Engineer: The target is the Holliday junction branch migration subunit RuvA from Chloroflexota: MMYAWIGGRVAWVEEDSLVIVPATGSAAGGLGMRIRVLPDLLASAREDEHLELFLHHITREDAELLVGFQTRDEERLFATLLDVSGVGPKVALALLATHGAQGLRRALVDGNEEHLATAPGVGRRLAARIIVELRERMARDARTEGDGEAGRSRDGDLEAALRSLGFPTREARALVASVNADRELASAPLTDRLRAALKERGA

The starting design is a 79-residue minibinder: SIEGVNEDTLLTFIHIKNLTRIYGLKEEAKEVRKLQREFMKNFDGEDDKKVREVLEKAKALYKKVIKLIEKKKAEAENA

Folding the sequences together gives this model.
Amino acid sequence: MMYAWIGGRVAWVEEDSLVIVPATGSAAGGLGMRIRVLPDLLASAREDEHLELFLHHITREDAELLVGFQTRDEERLFATLLDVSGVGPKVALALLATHGAQGLRRALVDGNEEHLATAPGVGRRLAARIIVELRERMARDARTEGDGEAGRSRDGDLEAALRSLGFPTREARALVASVNADRELASAPLTDRLRAALKERGA
Amino acid sequence: SIEGVNEDTLLTFIHIKNLTRIYGLKEEAKEVRKLQREFMKNFDGEDDKKVREVLEKAKALYKKVIKLIEKKKAEAENA
Repeated sequence: MMYAWIGGRVAWVEEDSLVIVPATGSAAGGLGMRIRVLPDLLASAREDEHLELFLHHITREDAELLVGFQTRDEERLFATLLDVSGVGPKVALALLATHGAQGLRRALVDGNEEHLATAPGVGRRLAARIIVELRERMARDARTEGDGEAGRSRDGDLEAALRSLGFPTREARALVASVNADRELASAPLTDRLRAALKERGA
Repeated sequence: SIEGVNEDTLLTFIHIKNLTRIYGLKEEAKEVRKLQREFMKNFDGEDDKKVREVLEKAKALYKKVIKLIEKKKAEAENA
């Protein structure tokens, strides 16, 4: 749709949204964009912080909604979830908020209905439908990423591990980049790469 | 490599964190943050036994969280 990305300053935080003023080059104000976001970002966002978000613009007869994500992968998965009958923006956000993008993809590939159903608004019948409609698509995406770049899934594994330990997305990505700068670490097992990333943070 | 440390077992931490936030399980939210710190401390110190113990505690906490969620869902249905 029309709005795909925003870079700007957080003007204020609401219950489920951020209001962001797009970066312009002028000190004078501008346009405040209300953007629905995932709880992790909502909890960590601060007024005057600069953020960059990938947007999904939803237009309905009686409503417009901007949904923002810190990663392109999250936005694409959100869009994919909306293709499933019975999955609207609220349910799609609940699935992402509950599982994260990596965890959600894993649950779909594994056919784990019980895990999917932990999300609010998702019963076992809807979880089964989501799996039936998306499982092969998720499995195909996983194969394509492996085929396209041998190191990409390894970078995704380390980033996911760091985020699982509480690191913000930007910090996790910086640590992944630092670890990959060392050719021996770039080819090392996950545990060695994680250890190196954690020692770098502590140093 | 440390047996049991992989993407799946580490995802347990974020699943617990997200579920506890969504369902308002404040005590369990504090416990998972404590386990995350314990993991990092013992993993950095290369104490493999303690790392595995932390991961087992995380699995137990996940099972506890699932039971609490089922209880909250049942209460909401009866309201």

Where does it sit?

Analyst: Binder helix 1 lies across the target's Thr98, His115 and Ser164. Helix 2 covers a hydrophobic target patch around Leu165, Phe167 and Leu198, and helix 3 reaches target Ala117. All structures and outcomes here are computed predictions, untested by experiment.

Engineer: Binder Lys73, in helix 3, hydrogen-bonds to the backbone of target Ala117. If we make K73Y, do we lose affinity?

Analyst: Yes, predicted affinity falls. The variant cannot be placed reliably on the target, so blaming the loss of lysine's bond is tentative.

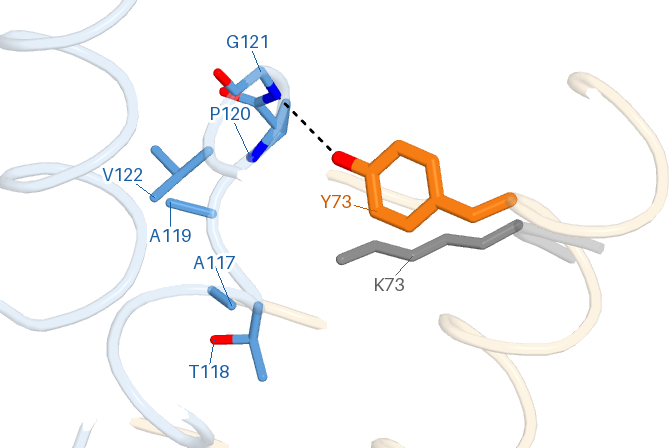
K73Y, with the old side chain gray, the new one orange and target residues Ala117 to Val122 blue. Each close-up shows one of several predicted models, with close polar atoms joined by dashes; the text follows the consensus of the predictions, so the two can differ.

Engineer: Binder Glu46, in a loop, rests against target Arg195. Would E46D loosen the grip?

Analyst: No, the modelled grip stays about the same. Aspartate forms a salt bridge with Arg195 to no evident benefit, and the start remains the current lead.

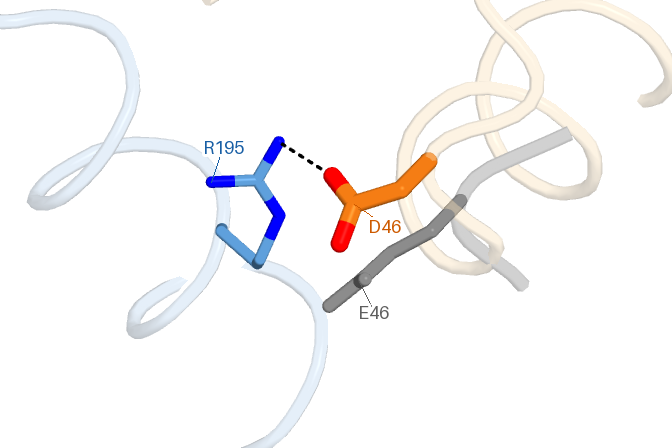
E46D beside target Arg195.

Engineer: In helix 1, binder Leu10 touches target Ala161, and its backbone bonds to Ser164. Is L10Y better, worse or a tie?

Analyst: A predicted tie, so leucine stays. Tyrosine keeps the Ala161 contact without the bond, suggesting there is room for a ring.

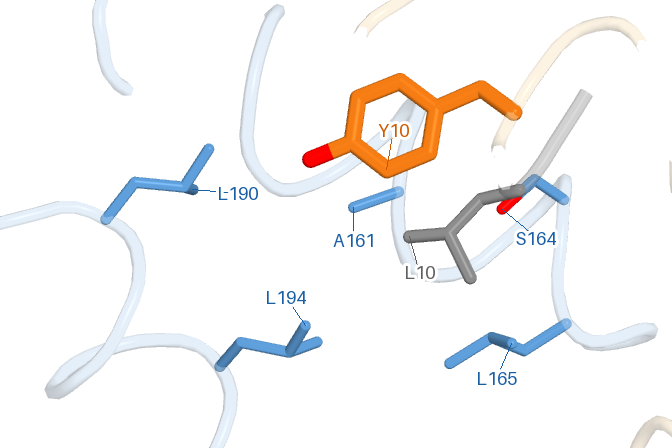
L10Y among target Ala161, Ser164, Leu190 and Leu194.

Engineer: Binder Asp44, in helix 2, only grazes target Lys199. Is D44L predicted to strengthen or weaken binding?

Analyst: It is predicted to strengthen it, and becomes the current lead. Leucine lies against target Leu198 and Lys199, probably extending the helix's hydrophobic contact.

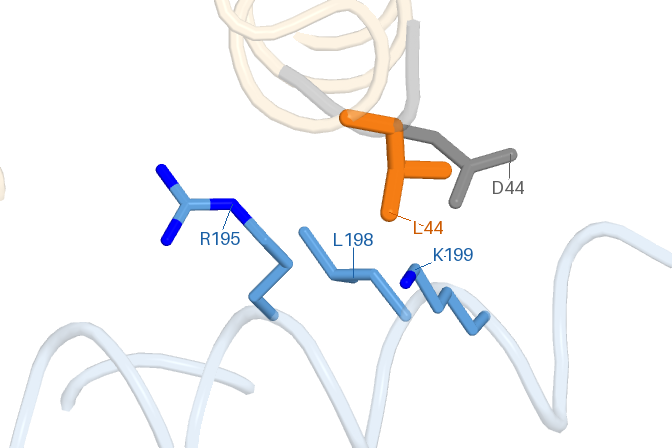
D44L with target Arg195, Leu198 and Lys199.

Engineer: Binder Lys17, in helix 1, forms a salt bridge with target Asp40. What happens if we introduce K17Q?

Analyst: Predicted binding increases, and the replacement carries forward. Glutamine merely brushes target Asp40 and Gly166. Packing appears elsewhere, including binder Ile22 against target Ala97, but the contacts don't clearly explain the gain.

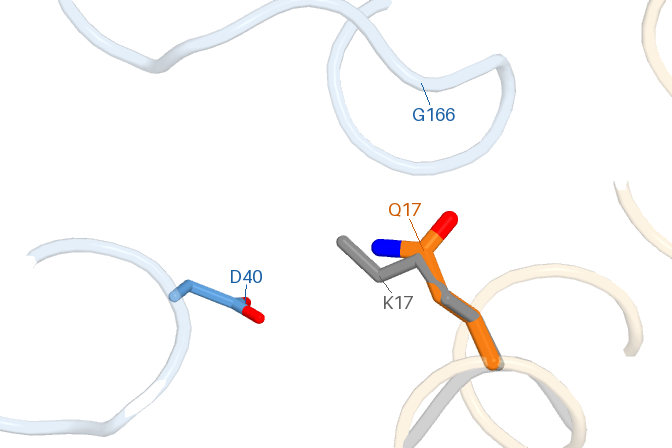
K17Q near target Asp40 and Gly166.

Engineer: Binder Leu19 touches target Thr98, while Gln36 in helix 2 meets target Leu165 and bonds to Ser164's backbone. Gain, loss or no change from L19Y+Q36R?

Analyst: A predicted loss. Arginine preserves glutamine's contacts, and tyrosine adds hydrogen bonds to target His99 and His115. Extra bulk or charge may outweigh those bonds, though neither replacement is isolated.

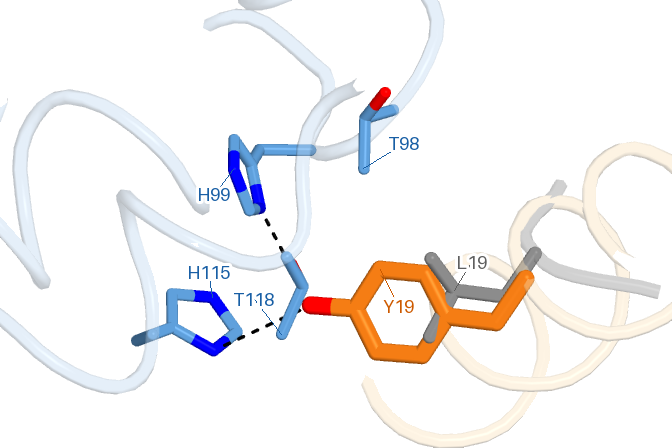
L19Y with target Thr98, His99, His115 and Thr118.

Engineer: Binder Arg21, in helix 1, pairs with target Asp40. Does R21H cost us affinity?

Analyst: No, predicted affinity holds. Histidine finds no stable partner, so the salt bridge seems dispensable. The current lead keeps arginine.

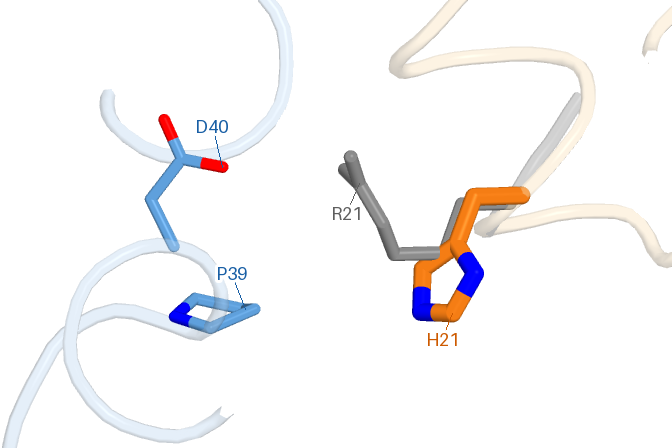
R21H near target Pro39 and Asp40.

Engineer: Binder Ile14, in helix 1, leans on target Ser164, and Met40 in helix 2 covers target Leu165, Phe167 and Leu198. Would I14G+M40I lose grip?

Analyst: No, its predicted grip tightens greatly, making it the current lead. Ile40 covers the same patch, while Gly14 makes a backbone-to-backbone hydrogen bond with Ser164. Binder Leu10 also reaches target Leu190 and Leu194. Removing a side chain may let helix 1 settle closer, but either replacement could contribute.

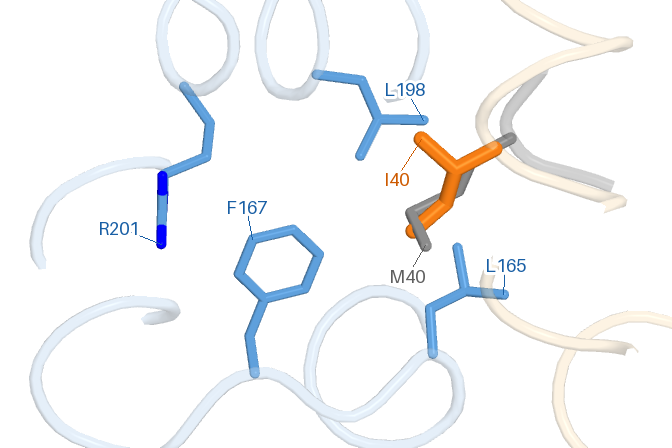
M40I with target Leu165, Phe167 and Leu198.

Engineer: With binder Gly14 now bonded to target Ser164, how would you tag G14H: better, worse or tie?

Analyst: Worse, by prediction. Histidine touches Ser164, but the backbone bonding disappears, as do binder Leu10's new contacts. The ring probably props the helix away.

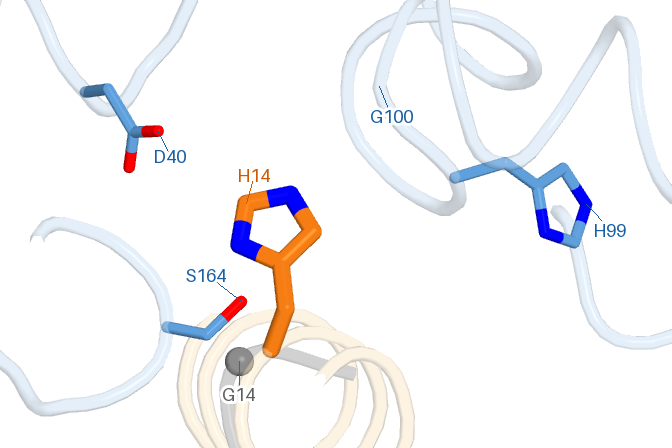
G14H among target Asp40, His99, Gly100 and Ser164.

Engineer: Binder Leu10 nestles against target Ala161, Leu190 and Leu194, and binder Lys73 bonds to the target backbone at Ala117 and Val122. Should L10Q+K73V strengthen or weaken binding?

Analyst: It is predicted to weaken it sharply. Val73 has no lasting contact, and Gln10 instead meets target Asn112 and His115, implying a shifted binder. Losing a hydrophobic anchor and the lysine's bonds together may unseat it.

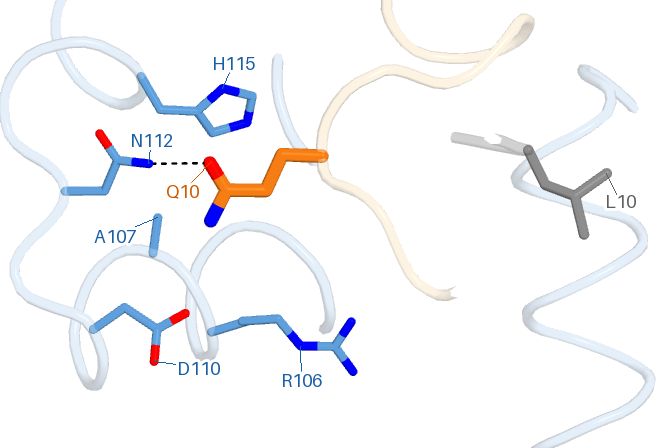
L10Q, with the old binder overlaid on the new pose, near target Asn112 and His115.

Engineer: Binder Glu7, in helix 1, bonds to target Gln102 and pairs with Arg106, but sits near negatively charged Asp157. Binder Leu44 touches target Leu198 and Lys199. What happens with E7D+L44T?

Analyst: Computed binding stays put, and neither is kept. Asp7 loses both partners and remains near Asp157. Threonine retains leucine's contacts, and a new salt bridge from binder Glu46 to target Lys199 may compensate.

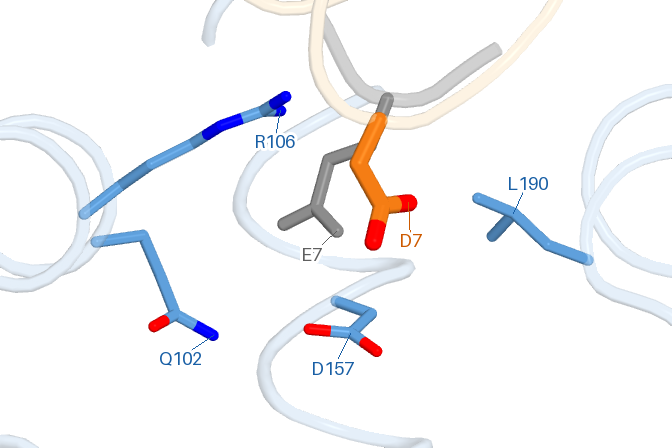
E7D with target Gln102, Arg106 and Asp157.

Engineer: Take the same binder Glu7, between target Arg106 and Asp157. Gain, loss or no change from E7L?

Analyst: A predicted gain, and it joins the current lead. Leucine fits against target Arg106, Asp157 and Leu190. Relieving charge repulsion and adding nonpolar contact apparently outweigh the lost salt bridge.

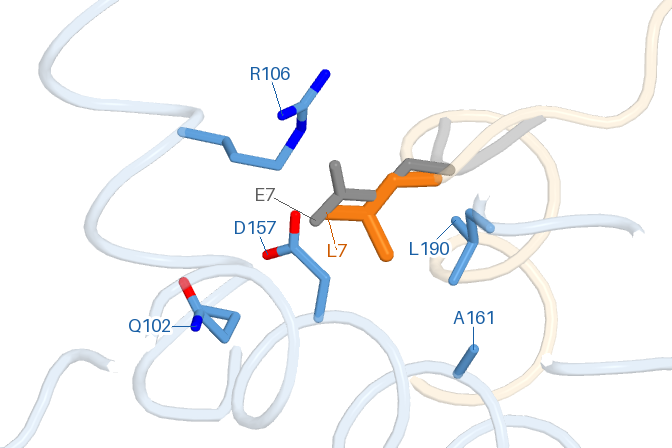
E7L with target Arg106, Asp157 and Leu190.

Engineer: Binder His15, in helix 1, touches target Thr98, His99 and His115 and bonds to Thr118. If we replace it and that leucine, with L7E+H15Q, do we lose affinity?

Analyst: Yes, expected affinity falls. Glu7 regains its polar partners, but Gln15 keeps only His115, and binder Asn18 loses its bond to target Ala97. Undoing E7L could account for the drop, so glutamine's share is uncertain.

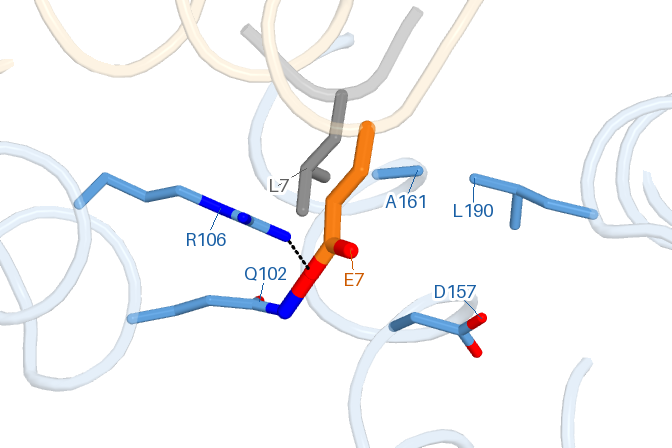
L7E with target Gln102, Arg106 and Asp157.

Engineer: Binder Gln17 skims target Ser164 and Gly166, while its neighbour Asn18 bonds to the target backbone at Ala97 and Thr98. Would Q17G+N18I lose grip?

Analyst: Yes, the modelled grip loosens. Gly17 has no consistent contact, and Ile18 simply rests on Thr98. Isoleucine's side chain cannot hydrogen-bond, and glycine may destabilize the helix, so either could be responsible.

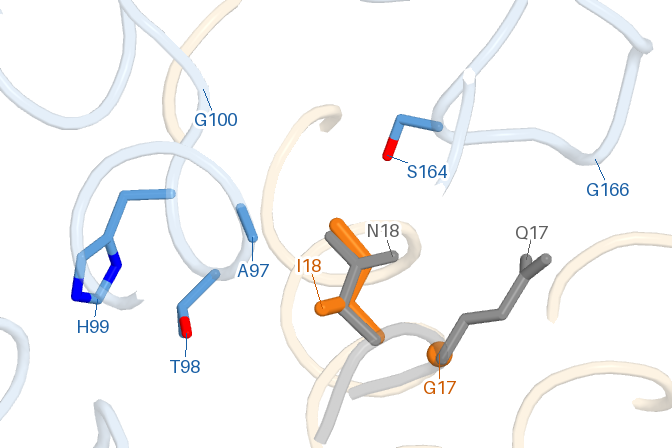
Q17G+N18I near target Ala97, Thr98, Ser164 and Gly166.

Engineer: Binder Leu19 contacts target Thr98 and Thr118, and Arg33 in helix 2 hardly reaches target Leu165 and Gly166. Is L19P+R33T better, worse or a tie?

Analyst: Worse, as modelled. Proline keeps only Thr98, and Thr33 has no regular partner. Binder Gly14 loses its backbone-to-backbone bond, and binder His15 its bond to Thr118, which suggests proline distorts helix 1.

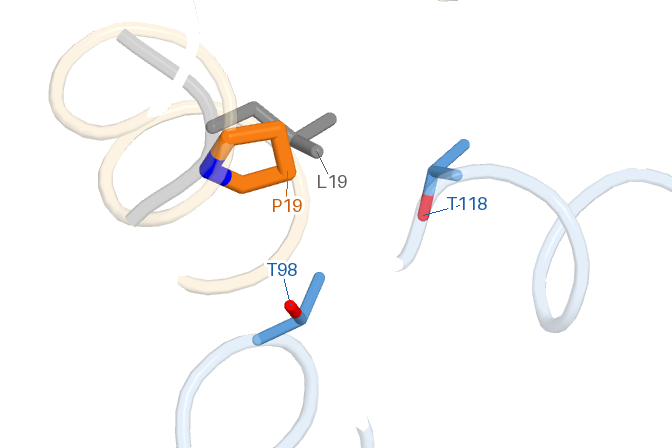
L19P beside target Thr98 and Thr118.

Engineer: Binder Ile2, in the opening loop, grazes target Arg195, and Phe39 in helix 2 sits on target Leu165. Does I2E+F39M strengthen or weaken binding?

Analyst: Neither; predicted binding is about the same, so the current lead stands. Methionine keeps the Leu165 contact. Glu2 forms a salt bridge with Arg195, perhaps too exposed to water to matter.

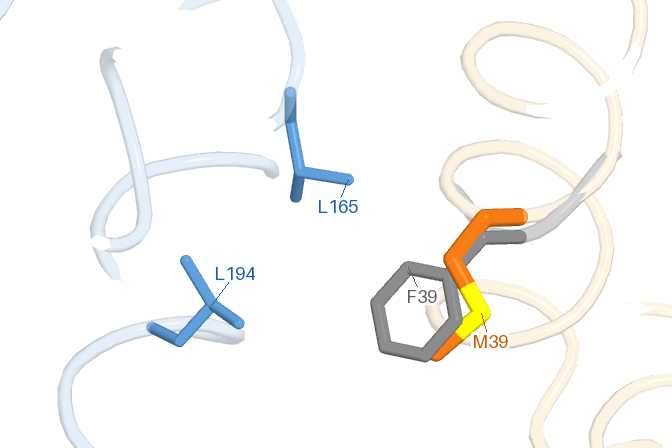
F39M with target Leu165 and Leu194.

Engineer: Binder Gly14 bonds to target Ser164, while Tyr62 in helix 3 lightly touches target His115 and Thr118. What happens if we introduce G14N+Y62Q?

Analyst: Predicted binding increases, and both are kept. Asn14 rests on Ser164 and bonds to the backbone of target His99, while Gln62 just brushes His115. Binder Leu7 shifts toward target Gln102, Ala160 and Ala161. Asparagine may repay its modest bulk with a bond that isoleucine and histidine lack here, though Y62Q could also contribute.

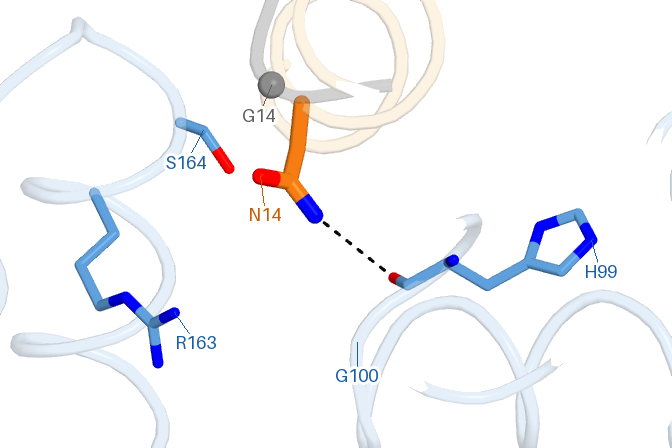
G14N with target His99, Gly100, Arg163 and Ser164.

Engineer: Which design ranks best overall?

Analyst: That variant, predicted to bind far better than the start, with a confidently modelled interface. It carries E7L+I14N+K17Q+M40I+D44L+Y62Q: SIEGVNLDTLLTFNHIQNLTRIYGLKEEAKEVRKLQREFIKNFLGEDDKKVREVLEKAKALQKKVIKLIEKKKAEAENA

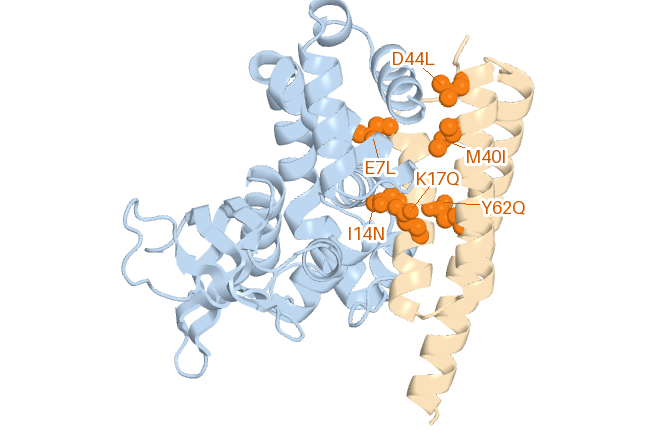
The final complex, with the target pale blue, the binder pale orange and side chains that differ from the start as orange spheres.

Engineer: So what does this target want from a binder?

Analyst: The predictions favor a hydrophobic helix 2 face, with Phe39, Ile40, Phe43 and Leu44 covering the target's Leu165 and Leu198 patch, plus leucines at binder positions 7 and 10 near target Ala161. Tyrosine is tolerated at 10.

They also favor hydrogen bonds to the target backbone, from glycine or asparagine at binder position 14, Asn18 and Lys73, along with binder His15 and Leu19 against target Thr118. Several of those preferences rest on paired replacements. Neutral glutamine is preferred to lysine at 17, and extra salt bridges to target Arg195 bring no evident benefit.

On the binder, they argue against aspartate at 44, an acid at 7 beside target Asp157, a bulky residue at 14, proline within helix 1 and giving up Lys73.